An arginine stood out at this site on the Brassicaceae Pollen Ole e 1 allergen and extensin family protein, a charged residue among largely hydrophobic strands. An 82-residue helical minibinder lay across those strands and the target's N-terminal helical region. All structures and binding outcomes here were computed predictions, and none was measured.

Target sequence: MGTSVLKALRYLLLFNISLTFIYTNEVSSASPVTLPAAKMSRRLVAVQGMVYCKSCKYSGIDTLLEASPLQGATVKLACNNTKRGVTMETKTDKNGYFFMLAPNKLTSYAFHTCRAWPTNPGSAAATCTVPSQLNSGTTGARLKPSKSINIAERDYVLFSVGPFAFEPACTR

Starting binder: DLIDEAEKNFDKMISQNMSAEQLKKQLAGLDKFYDDVKREYEEKRASGGGDGSEEEEEAFAKVERLYKFYETMLVKEIYLLQ

Folding the sequences together gives this model.
């Protein structure tokens, strides 16, 4: 009885399509527990963007000419509503793309309190470790509304930031 | 690390060429599972029967991190397939 959380942790650590498929069948056969009729109309926040590695040729110049995608970079989202901050992080994929969902308590109407910027170039960055100021990548970029999306019956406003970059430590 | 293992497991699942419909079913199941675990955890804590409450709080925090990671990855994949 006092081990249900530990069982849940073990289940999620062993995450397997067969296990989740069995649980989804249980959901389909049972009456869903629905939210109260007072439906919230506000939209949630999703954030996307790109991170690149600049070439030494353009170090210190505001351009992405000859830049390449940077996989494994950490991007931080920080939102400062008045009483408590919300922070979260994600990593860029093999194309230098990142996508993250803000916590549900942050609604799209509060997006102006948020900044996003890359904080760590990642272990695979090799020499590309110097932050670039491009698009406010060192101080935090404001979120730009892009479009509304509906995913699995949830409404999001998708915001874009950047693109951001790191520069190689160039020795000449 | 906890998220590194979760990422490996997620990548393995995605390699099976899942459709957006299948991913939506996975997300619905994940949401239901997490809601049930959270409800049971909060009920136990409210009743004051939480033996080793510090250990259970740490375990539940890990469950929350794993849930948010899988939720984010599933939503991302569904979005990219649309």
């Amino acid at each position: 009885m006092g081990t249900s959380v530990l069982k849940a942790l073990r289940y999620l650590l062993l995450f397997n399509i067969s296990l989740t498929f069995i649980y989804t069948n249980e959901v389909s056969s049972a009456s869903p527990v629905t939210l109260p009729a007072a439906k919230m109309s506000r939209r949630l926040v999703a954030v996307q963007g790109m991170v690149y590695c600049k070439s030494c040729k353009y170090s210190g110049i505001d351009t992405l000419l000859e830049a390449s995608p940077l996989q494994g970079a950490t991007v931080k989202l920080a939102c400062n509503n008045t009483k408590r901050g919300v922070t979260m992080e994600t990593k860029t994929d093999k194309n230098g793309y990142f996508f993250m969902l803000a916590p549900n308590k942050l609604t799209s109407y509060a997006f102006h309190t948020c900044r996003a910027w890359p904080t760590n170039p990642g272990s695979a960055a090799a020499t590309c470790t110097v932050p670039s100021q491009l698009n406010s990548g060192t101080t935090g970029a404001r979120l730009k509304p892009s479009k509304s999306i509906n995913i699995a019956e949830r409404d999001y406003v998708l915001f874009s930031v950047g693109p951001f970059a790191f520069e190689p430590a160039c020795t000449r | 690390d906890l998220i590194d293992e979760a990422e490996k497991n997620f990548d393995k699942m995605i390699s099976q060429n899942m459709s957006a419909e299948q991913l939506k079913k996975q997300l619905a199941g994940l949401d239901k599972f997490y809601d049930d675990v959270k409800r049971e955890y909060e009920e136990k804590r409210a009743s004051g029967g939480g033996d080793g409450s510090e250990e259970e709080e740490e375990a539940f925090a890990k469950v929350e991190r794993l849930y948010k990671f899988y939720e984010t990855m599933l939503v991302k994949e569904i979005y990219l397939l649309q």

That arginine, target R154, initially formed salt bridges with binder D31 and E71. Each candidate carried two binder substitutions and was compared with the parent sequence, the best design up to that point.

When A59V and I78N were introduced, the predicted verdict was severe impairment. Binder A59 had grazed target V5, L6 and L9, while I78 had rested on target I151. No reliable pose emerged, so crowding at 59 and lost hydrophobic contact at 78 were only possible explanations.

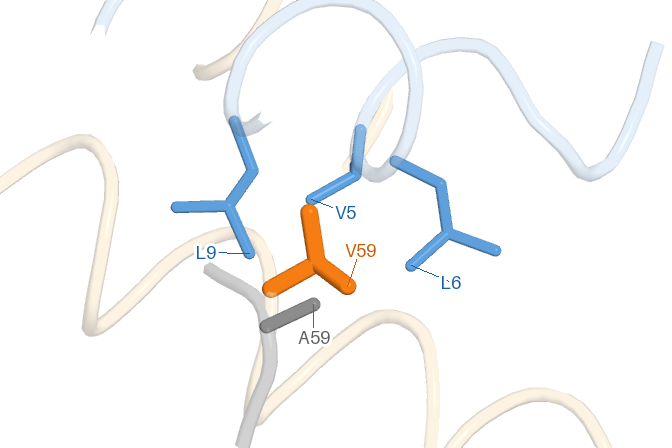
A59V overlaid on the parent pose near target V5, L6 and L9, with the old side chain gray, the new one orange and target residues blue. In every panel, a dashed line is a polar contact in that particular model; some don't hold up in repeat predictions, and the text doesn't count them.

The V63A and E71R candidate was judged a far weaker binder in prediction. Binder V63 had fitted against target A8 and L9, and E71 had paired with target R154. The complex could not be placed with confidence, but alanine offered less packing surface and arginine risked charge repulsion.

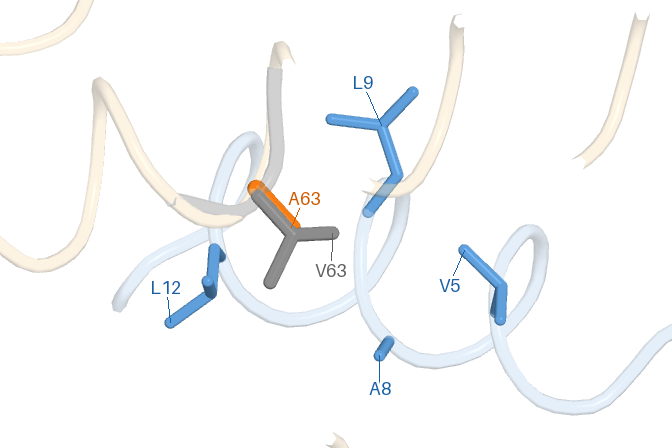
V63A overlaid on the parent pose near target A8, L9 and L12.

F33I and A59I were made, and the outcome was a steep decline in computed binding. The binder's F33 ring had contacted target A8, Y11, L12 and Y23. Without a dependable pose, losing that ring could not be separated from enlarging position 59.

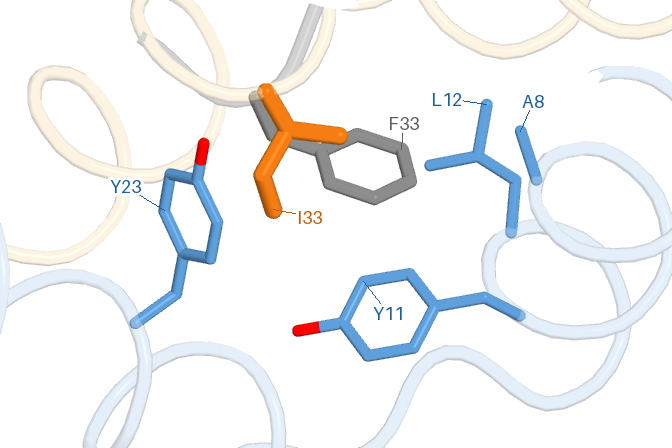
F33I overlaid on the parent pose among target A8, Y11, L12 and Y23.

Built into the parent sequence, E40D and Y79F tightened predicted binding. The shorter D40 gave up a hydrogen bond to target S4. Binder F79 kept tyrosine's contacts with target K147, I149 and L158, left I151, and reached F99, S148 and Y156, while hydrogen bonding to K147 through backbone. Removing the hydroxyl may have let the ring settle better among these strands. Elsewhere, binder Y67 gained a hydrogen bond to target R154. Both substitutions were carried forward.

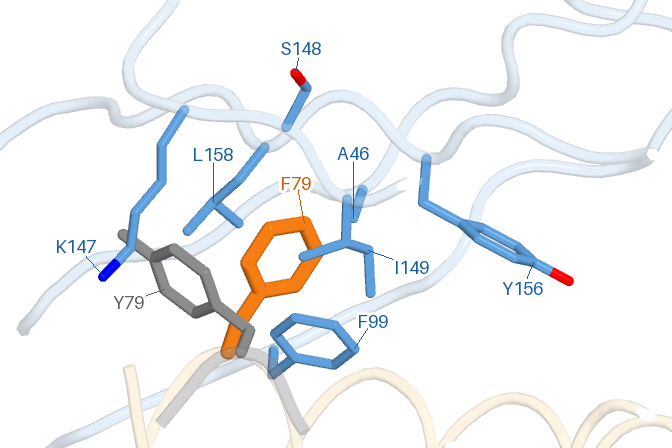
Y79F among target F99, K147, S148, I149, Y156 and L158.

Under M13R and F60H, modelled affinity hardly moved, and the parent sequence stayed. Binder M13 had leaned on target F15, which arginine only brushed. Histidine at 60 maintained the contact with target V5, suggesting that another ring could serve there.

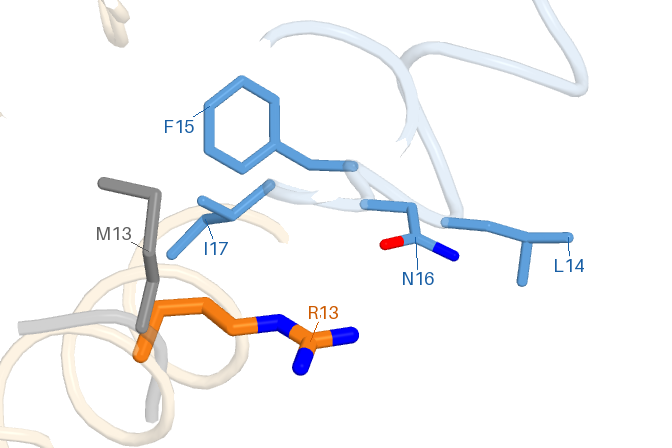
M13R beside target F15, N16 and I17.

With F60M and F79Y introduced, the prediction was impairment. Binder M60 still touched target V5. The restored tyrosine regained target I151 but lost S148 and Y156, which supported a preference for phenylalanine at 79, although M60 may have contributed.

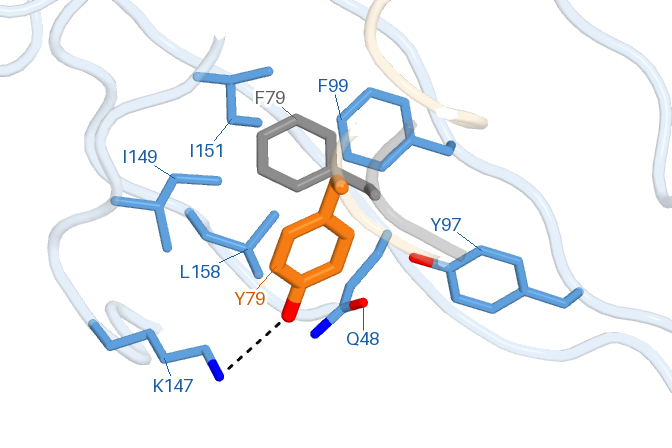
F79Y among target F99, K147, I149, I151 and L158.

The verdict on L66I and K76F was a much poorer predicted binder. Binder L66 had lain against target L12 and L13, and K76 along target Y97 and F99. Isoleucine suits helices less well than leucine, and a rigid ring adapts less readily than lysine, but no trustworthy pose was available to test either explanation.

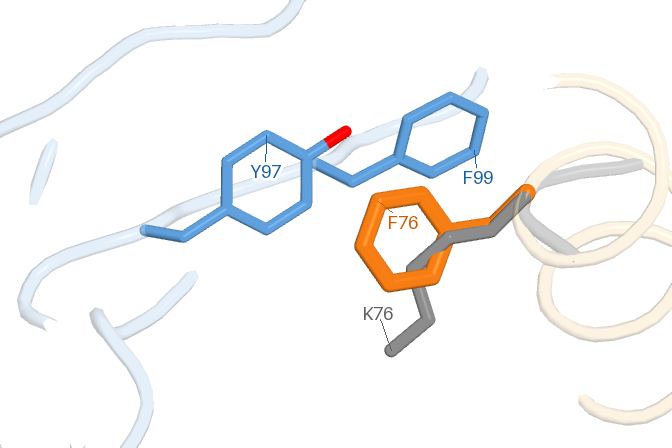
K76F overlaid on the parent pose beside target Y97 and F99.

The binder received V63G and F79M, and computed binding fell sharply. Glycine surrendered valine's packing against target A8, L9 and L12, and may also have destabilized the binder's third helix. Methionine kept target F99, I149 and L158 but lacked the ring's contacts with K147, S148 and Y156. Both halves of the interface had thinned.

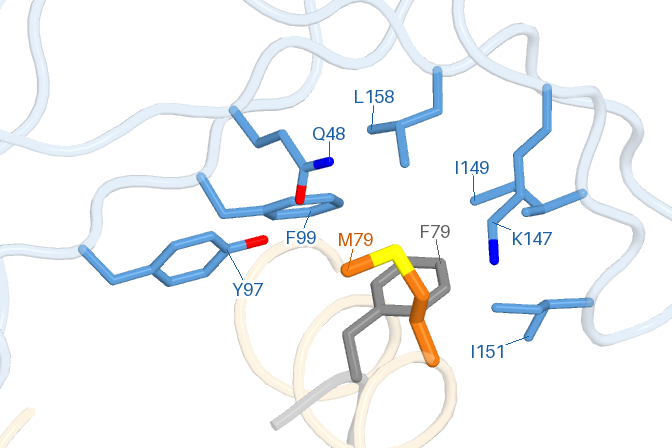
F79M near target F99, K147, I149 and L158.

Placed in the parent sequence, N17G and Q26K loosened predicted binding. Binder loop position 17 made no lasting target contact in either form. Q26 had touched target I17 and hydrogen bonded to T20, whereas lysine kept only I17. The bond between binder Y67 and target R154 also disappeared, so lost polar contacts or a more flexible loop could have been responsible.

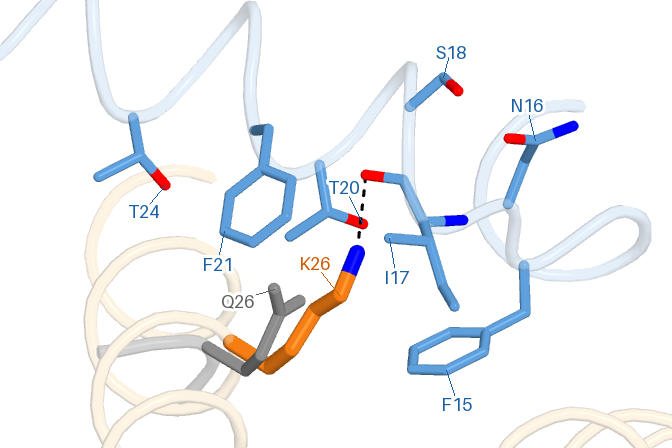
Q26K near target I17 and T20.

Under Y70N and F79L, expected affinity dropped a long way. Binder Y70 had covered target L12 and F15 and hydrogen bonded to the L12 backbone, while asparagine bonded to target N16 instead. Leucine at 79 reached only target F99, I149 and I151. New contacts from the binder's first helix apparently could not make up for two missing rings.

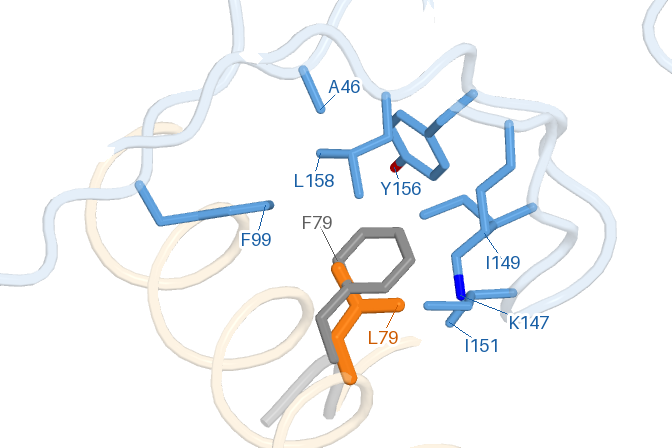
F79L near target F99, I149 and I151.

When N9H and K68R were introduced, modelled binding was badly impaired. Histidine exchanged a hydrogen bond to the target L13 backbone for contact with F15, and arginine bonded to the target A102 backbone in place of N104. The whole binder shifted, and its Q26 lost target T20, suggesting that the disturbance spread beyond the substituted sites.

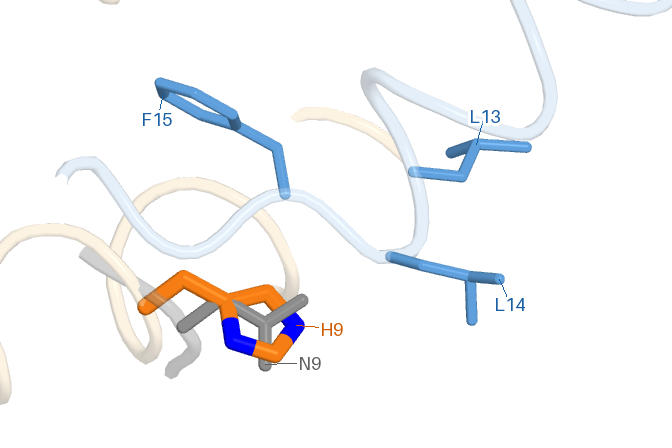
N9H beside target L13, L14 and F15.

The A59Y and V75Q candidate came out as a far worse predicted binder. Binder V75 had sat against target F99 and Y156, an aromatic surface probably ill suited to a polar amide. No credible pose resulted, as with the earlier enlargements of binder A59, hinting at limited room beside the target helix.

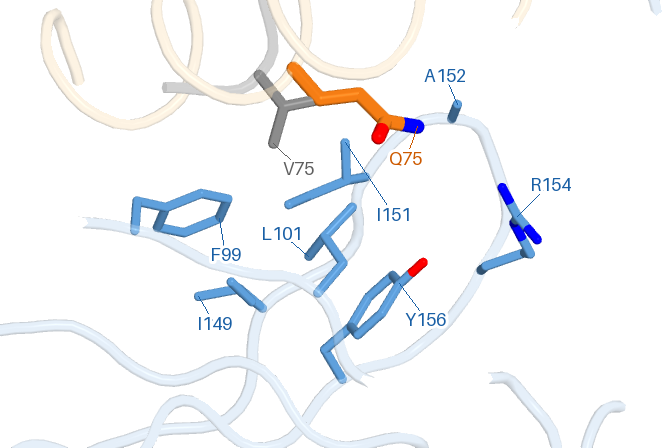
V75Q near target F99, L101 and Y156.

D31I and Y67F were made, and the outcome was an improvement in predicted binding. Isoleucine gave up the salt bridge to target R154 but stayed against that residue and added target I151, A152 and Y156. F67 likewise replaced a hydrogen bond to R154 with packing. Arginine has a hydrocarbon stem and a flat face that nonpolar groups can cover, and binder D35 and E71 supplied salt bridges in this candidate. That combination plausibly explained the gain, though neither substitution was tested alone. Both were carried forward.

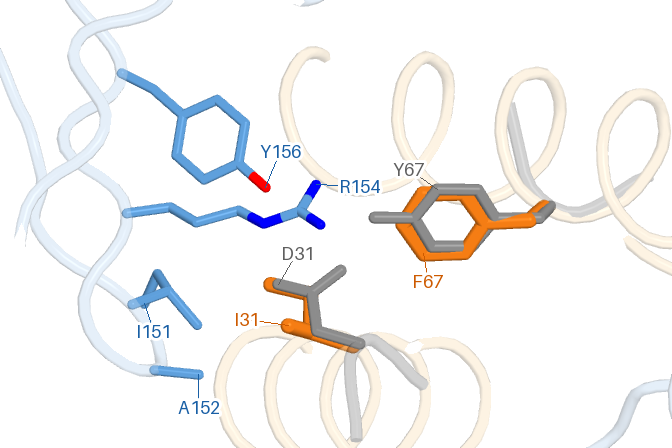
D31I and Y67F around target I151, A152, R154 and Y156.

Added to the new parent sequence, Q26F and G29Y roughly preserved computed binding and were not kept. Phenylalanine lost hydrogen bonds to the target backbone at N16 and I17 but lay against F15 and T20. Binder Y29 reached target Y23 as binder F33 lost it, so gains and losses may have cancelled.

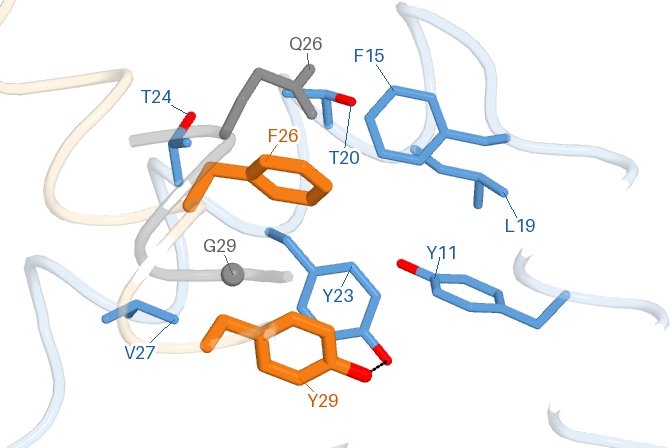
Q26F and G29Y near target F15, T20 and Y23.

Under A28E and D36K, predicted affinity stayed about level, leaving the parent sequence in place. Binder position 28 only skimmed target I151 and A152 with either side chain. K36 picked up target V27, a contact that brought no evident net benefit.

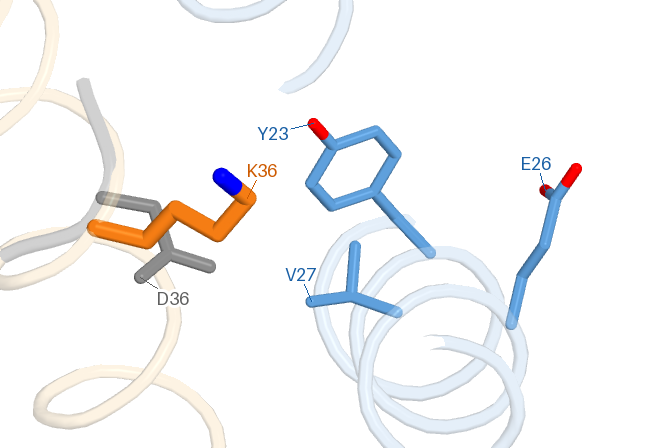
D36K near target Y23, E26 and V27.

With K32Y and E71L introduced, the computed verdict was impairment. Tyrosine made firmer contact with target A152. Leucine retained target L101 but lost glutamate's salt bridge to R154 and hydrogen bond to Y156. Together with the E71R candidate, this suggested that the acid at 71 was worth keeping.

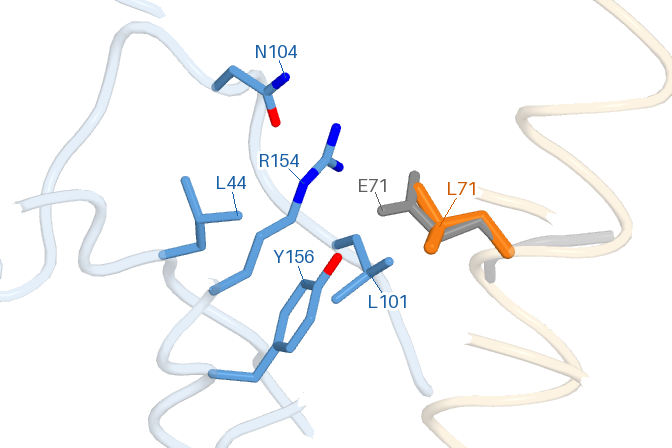
E71L near target L101, R154 and Y156.

The F33I and K68R candidate was predicted to be a roughly equivalent binder and was not adopted. Isoleucine held only target Y23, and arginine lost lysine's contacts with target L101, A102 and N104. The contacts did not explain this tolerance. The result pointed toward A59I and N9H as the likelier causes of the earlier declines, although the parent sequence had since changed.

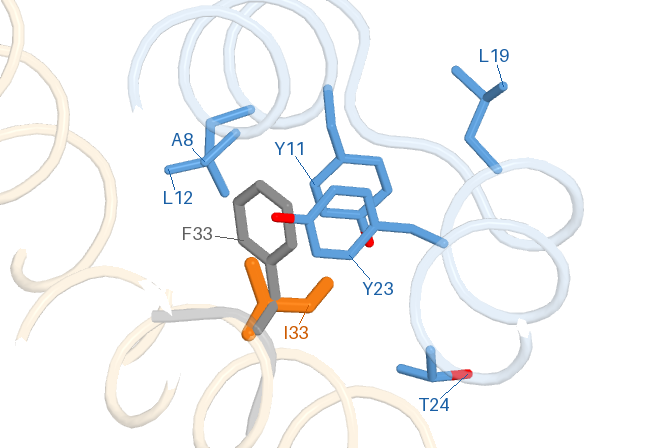
F33I near target A8, Y11, L12 and Y23.

The best design combined D31I, E40D, Y67F and Y79F. It was predicted to bind far better than the start, with a confidently modelled interface.

Final binder: DLIDEAEKNFDKMISQNMSAEQLKKQLAGLIKFYDDVKRDYEEKRASGGGDGSEEEEEAFAKVERLFKFYETMLVKEIFLLQ

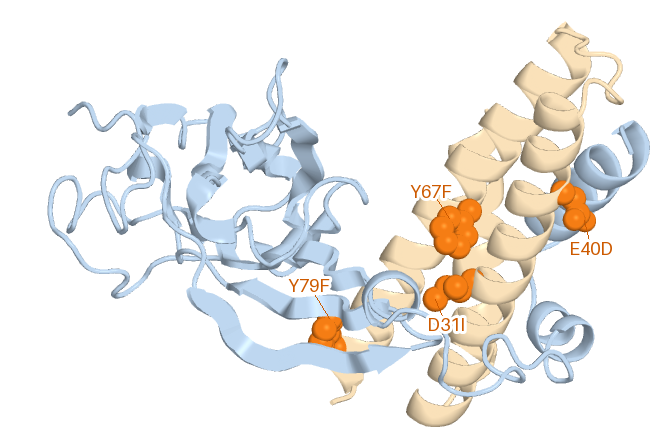
The final complex, with the target pale blue, the binder pale orange and the side chains changed by D31I, E40D, Y67F and Y79F as orange spheres.

On the target's strands, the predictions favored phenylalanine at binder position 79, with hydrophobic V75 and I78 nearby. Around target R154 they favored nonpolar cover from binder I31 and F67, alongside an acid at 71. Along the target's N-terminal region, they favored keeping a small residue at binder 59, aliphatic V63 and L66, and the backbone hydrogen bonds made by N9 and Y70. Binder positions 13, 28, 29 and 36 appeared more permissive.

The predictions disfavored bulk at 59, a smaller side chain at 63, polar residues at 75 or 78, loss of the acid at 71, and tyrosine, methionine or leucine at 79. Because substitutions always came in pairs, each preference remained an inference, best supported where several candidates agreed, at binder positions 59, 63, 71 and 79.